Antibody Fv variants against 4-hydroxybenzoyl-CoA thioesterase

The surface covered by this antibody Fv was a stretch of β-sheet, together with neighbouring loops and the C-terminal tail, on 4-hydroxybenzoyl-CoA thioesterase from Pseudomonadota. It presented alanines, threonines and glutamates on the strands, and arginines in both strands and loops.

Target sequence: MHFRMPQKVTFKYCDPAGMVFYPRYFEMINDAIEAMFDAVLGWPFEEIHKDRSVPTAAIEVRFDAPSRHGDLLHLDLTLMRIGRTSMALQSQAACAAETRFRAEQTLVCVGPDGRPEPWPDPVRDKVTKLLEGRP

Starting Fv: VH: QITLKESGPTLVKPTQTLTLTCTVSGFSLTEYSVHWIRQPPGKALEWLGVIRFWGIKYYNAAFMSRLTITKDNSKNQVVLTMNNMDPVDTATYYCARSENVFTPLAYWGQGTLVTVSS VL: DIQMTQSPSSLSASVGDRVTITCKASQDILIFLAWYQQKPGKAPKLLIYDADDRHTGVPDRFSGSGYGTDFTFTISSLQPEDIATYFCQQYLSIPYTFGQGTKLEIK

The prefixes H: and L: mark heavy- and light-chain residues, and target residues have no prefix. Numbering runs sequentially along each chain and follows no antibody scheme. All structures were predicted, and every verdict on binding came from scoring their interfaces, with nothing measured. Each change was made to the current lead, initially the starting Fv.

Trial 1. H:Glu31Phe replaced a CDR-H1 glutamate that only grazed Met80, Gln90 and Arg134. The score was essentially unchanged, and the glutamate stayed. The new ring lay against Pro135 and L:Phe32 reached Ala58, but packing was lost between H:Tyr58 and Glu60 and between L:Ile31 and Pro116. These shifts may have cancelled out.

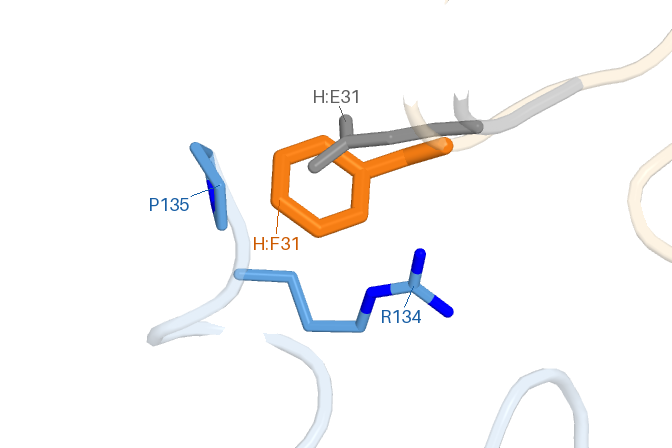
H:Glu31Phe near Arg134 and Pro135, with the old side chain in gray, the new one in orange and target residues in blue. Throughout, dashed lines are the polar contacts of just the one model drawn; some don't hold up in repeat predictions, and the text doesn't count them.

Trial 2. L:His55Glu altered a CDR-L2 histidine in marginal contact with Arg81. The change was predicted to improve binding and entered the current lead. The glutamate formed a salt bridge with Arg81, which probably outweighed the loss of a hydrogen bond from H:Tyr32 to Arg134.

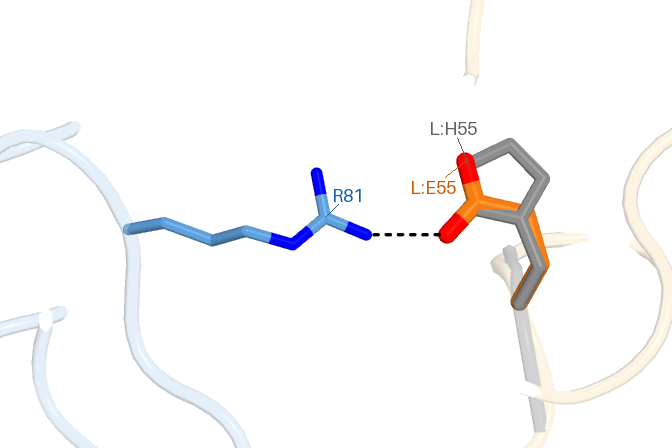
L:His55Glu beside target Arg81.

Trial 3. H:Glu99Ala removed a CDR-H3 carboxylate that also formed a salt bridge with Arg81. The modelled interface held steady, and the change was set aside. Alanine lost the bridge and merely brushed Met80 and Gln90. With L:Glu55 available, Arg81 may have had little need of another acidic partner.

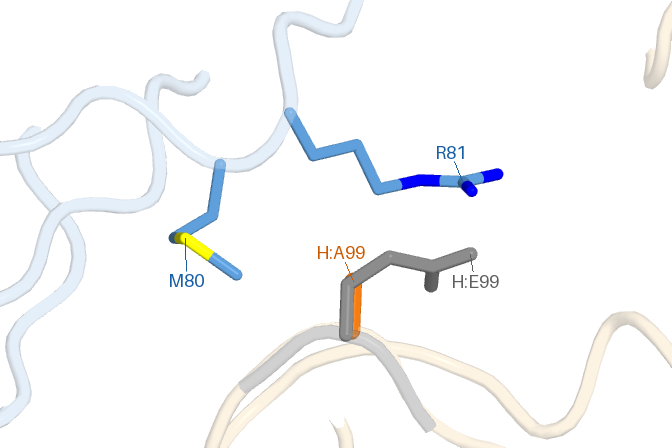
H:Glu99Ala with target Met80 and Arg81.

Trial 4. L:Tyr49Glu exchanged a framework tyrosine resting on Arg81 and Gly83. The variant was level with the current lead by the score and was not kept. Both L:Glu49 and L:Asp50 now paired with Arg81, while H:Glu99 lost its bridge and H:Pro104 its packing there. H:Asn100 also lost its hydrogen bond to the Leu89 backbone. The arginine seemed to have traded partners without net benefit.

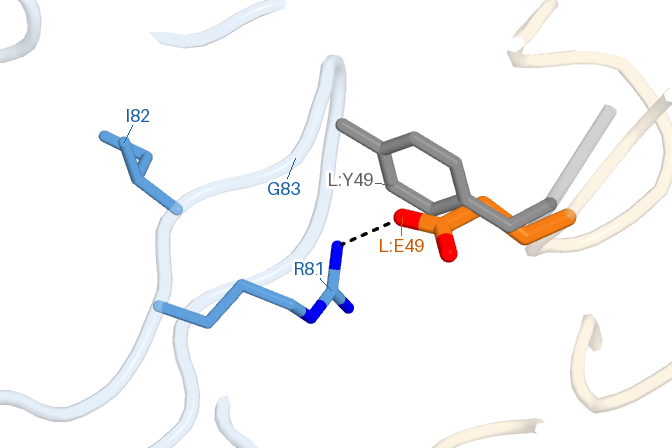
L:Tyr49Glu alongside target Arg81, Ile82 and Gly83.

Trial 5. H:Tyr58Asn shortened a CDR-H2 side chain that lay against Glu60 and hydrogen-bonded to it. The modelled interface improved, and this variant became the current lead. The asparagine had no persistent contact with the target, so the contacts did not explain the gain.

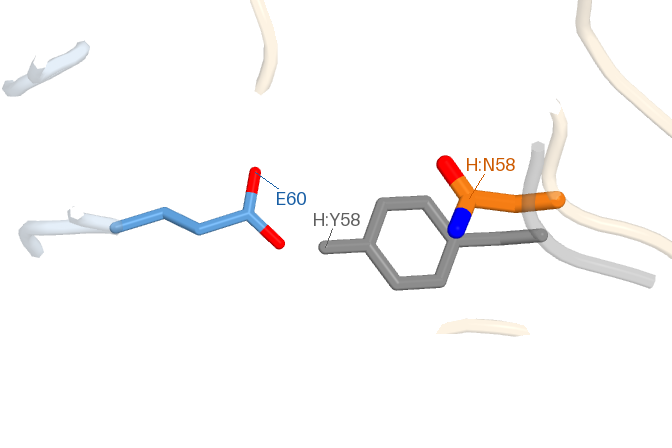
H:Tyr58Asn and target Glu60.

Trial 6. H:Gly26Glu added an acidic side chain to a CDR-H1 position that scarcely reached Pro135. It was expected neither to help nor to hurt, and glycine was retained. The glutamate was just as peripheral, presumably facing mostly solvent.

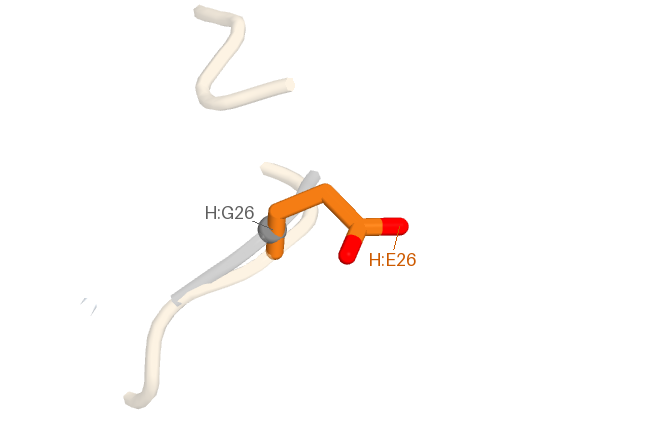
H:Gly26Glu, with no target residue near enough to be drawn.

Trial 7. H:Tyr32Met replaced a CDR-H1 tyrosine that packed against Met80 and Pro135 and hydrogen-bonded to the Pro135 backbone. Predicted binding stayed about the same, as did the current lead. Methionine kept only the Met80 contact, while H:Arg97 lost its hydrogen bond to Pro135 and H:Trp54 its packing on Glu104. The hold on the target's C-terminus therefore appeared to contribute little.

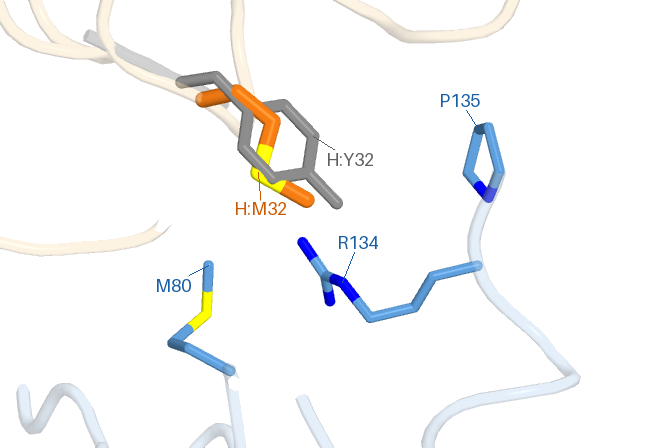
H:Tyr32Met among target Met80, Arg134 and Pro135.

Trial 8. H:Phe53Met substituted a flexible side chain for a CDR-H2 ring lying across Gln90 and Glu104. The two designs were comparable by the score, so phenylalanine remained. Methionine packed against Glu104 alone, suggesting that a nonaromatic hydrophobic group could cover enough of this patch.

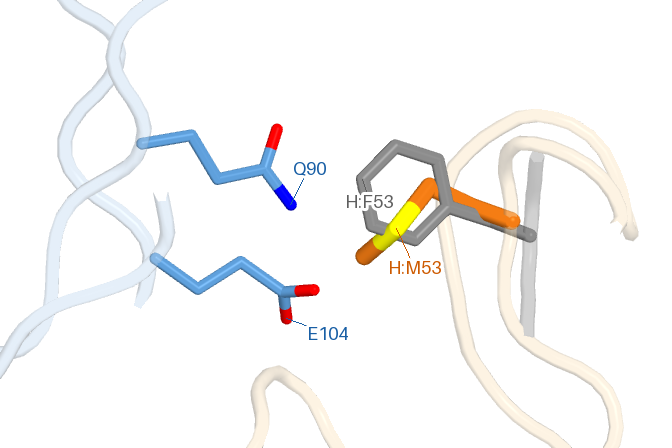
H:Phe53Met with target Gln90 and Glu104.

Trial 9. H:Phe102Tyr added a hydroxyl to a CDR-H3 ring seated on Ala58, Ile59 and Glu60. This was predicted to impair binding and was dropped. Tyrosine still met Ala58 and Ile59 but no longer Glu60. The strand may have left too little room for a longer, more polar side chain.

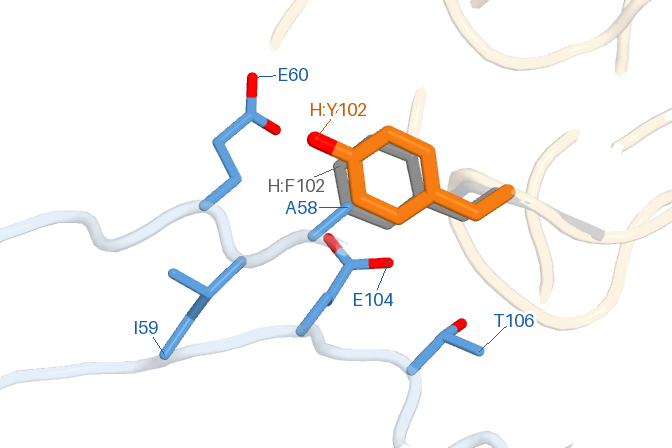
H:Phe102Tyr with target Ala58, Ile59, Glu60, Glu104 and Thr106.

Trial 10. L:Asp52Gly removed a CDR-L2 side chain that formed a salt bridge with Arg84. The modelled interface deteriorated, and the aspartate was kept. Glycine made no lasting contact, and although L:Asp53 took up a bridge to Arg84, this apparently did not compensate. Glycine may also have loosened the loop.

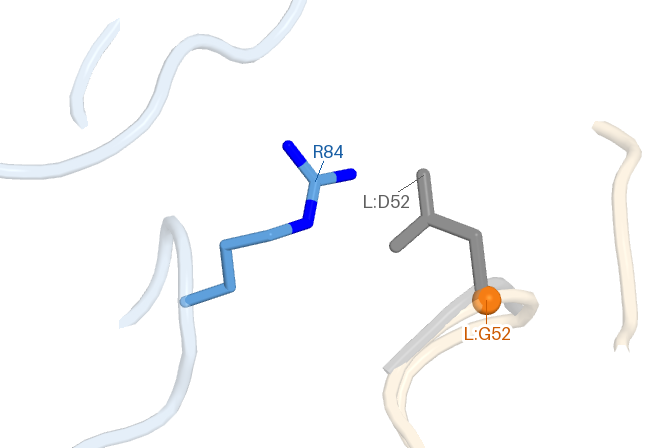
L:Asp52Gly beside target Arg84.

Trial 11. H:Phe102Ala cut the CDR-H3 side chain on Ala58, Ile59 and Glu60 back to a methyl group. The variant was far superior by the score and became the current lead. Alanine packed against Thr106, H:Arg52 settled onto Glu60, H:Asn100 hydrogen-bonded to the Gln105 backbone, and H:Glu31 bridged to Arg134. Meanwhile H:Asn100 lost its packing on Met80 and Glu104, as did L:Asp53 on Gly83. Together with the tyrosine result, this suggested that a bulky ring had kept the loop from seating well on the sheet.

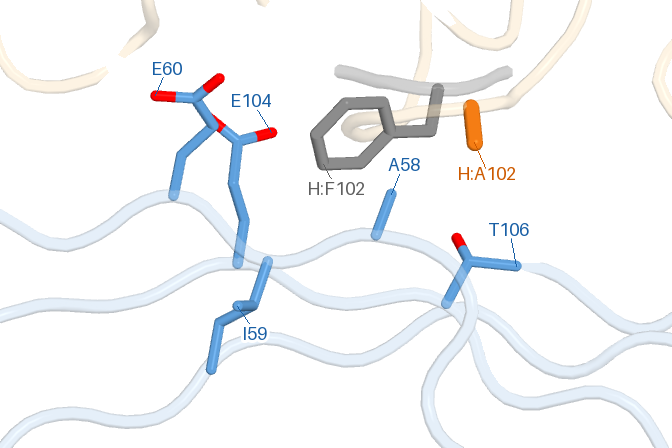
H:Phe102Ala with target Ala58, Ile59, Glu60, Glu104 and Thr106.

Trial 12. H:Ala106Asp placed a carboxylate at a CDR-H3 position in slight contact with Arg81. The change was expected to hurt and was not carried forward. Aspartate did form a salt bridge with Arg81, while H:Trp54 lost its packing on Arg62. Because H:Glu99 and L:Glu55 were already near Arg81, charge repulsion and desolvation may have cost more than the bridge returned.

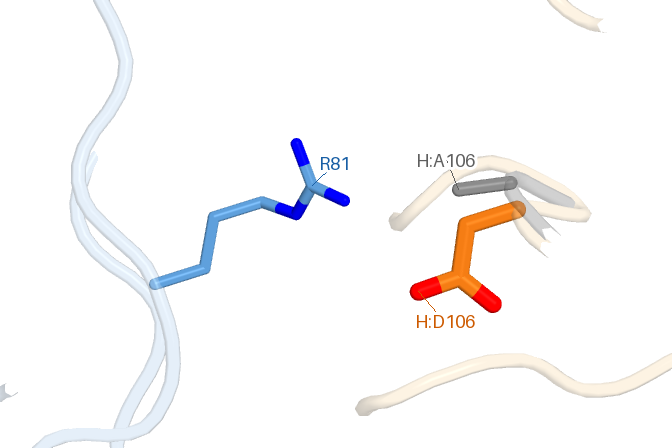
H:Ala106Asp and target Arg81.

Trial 13. H:Glu31Ser replaced the CDR-H1 glutamate, which by then bridged to Arg134 and hydrogen-bonded through its backbone to Gln90. No appreciable effect on binding was predicted, and the current lead stood. Serine only skimmed Met80, Gln90 and Arg134. As with phenylalanine here, the result suggested a tolerant position, and the Arg134 bridge seemed an unlikely source of the gain in trial 11.

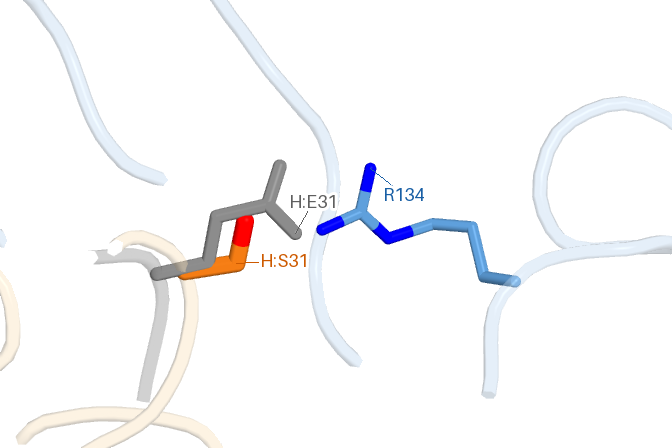
H:Glu31Ser near target Arg134.

Trial 14. H:Trp54Asn put a small amide in place of a CDR-H2 indole lying against Glu60, Arg62 and Arg102. The change was predicted to improve binding and was adopted. Asparagine packed against both arginines, hydrogen-bonded to them through its backbone, and also bonded to the Arg102 backbone. H:Phe53 gained packing on Arg102 and Ala103, while H:Asn100 regained Met80 but lost its hydrogen bond to Gln90. The smaller polar residue probably let the loop fit the strands more closely.

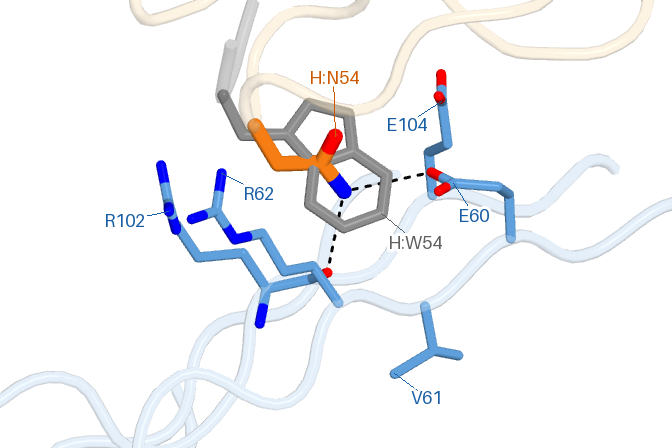
H:Trp54Asn with target Glu60, Val61, Arg62, Arg102 and Glu104.

The best design overall carried H:Trp54Asn/H:Tyr58Asn/H:Phe102Ala/L:His55Glu. It was far superior to the starting Fv by the score, and its interface was predicted with confidence.

Final Fv: VH: QITLKESGPTLVKPTQTLTLTCTVSGFSLTEYSVHWIRQPPGKALEWLGVIRFNGIKNYNAAFMSRLTITKDNSKNQVVLTMNNMDPVDTATYYCARSENVATPLAYWGQGTLVTVSS VL: DIQMTQSPSSLSASVGDRVTITCKASQDILIFLAWYQQKPGKAPKLLIYDADDRETGVPDRFSGSGYGTDFTFTISSLQPEDIATYFCQQYLSIPYTFGQGTKLEIK

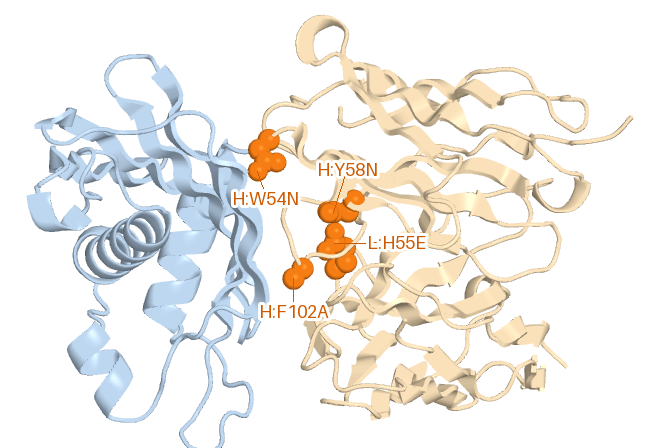
The final complex, with the target in pale blue, the binder in pale orange and side chains that differ from the start as orange spheres.

On this target, the predictions favored compact side chains at key heavy-chain positions along the sheet: above all alanine at H:102, along with a hydrogen-bonding asparagine at H:54 and asparagine over tyrosine at H:58. Around them, H:Asn100 and H:Val101 hydrogen-bonded to the strands, H:Arg52 paired with Glu104, and L:Ile31 and L:Phe32 covered Val108, although no trial tested those residues. On the basic patch, the predictions favored acids at L:55 for Arg81 and at L:52 for Arg84. Positions H:26, H:31, H:32, H:53, H:99 and L:49 tolerated the changes tried without benefiting from them. The choices to avoid, by these predictions, were an aromatic ring at H:102, tryptophan at H:54, glycine in place of the acid at L:52, and a further acid at H:106 when Arg81 already had partners.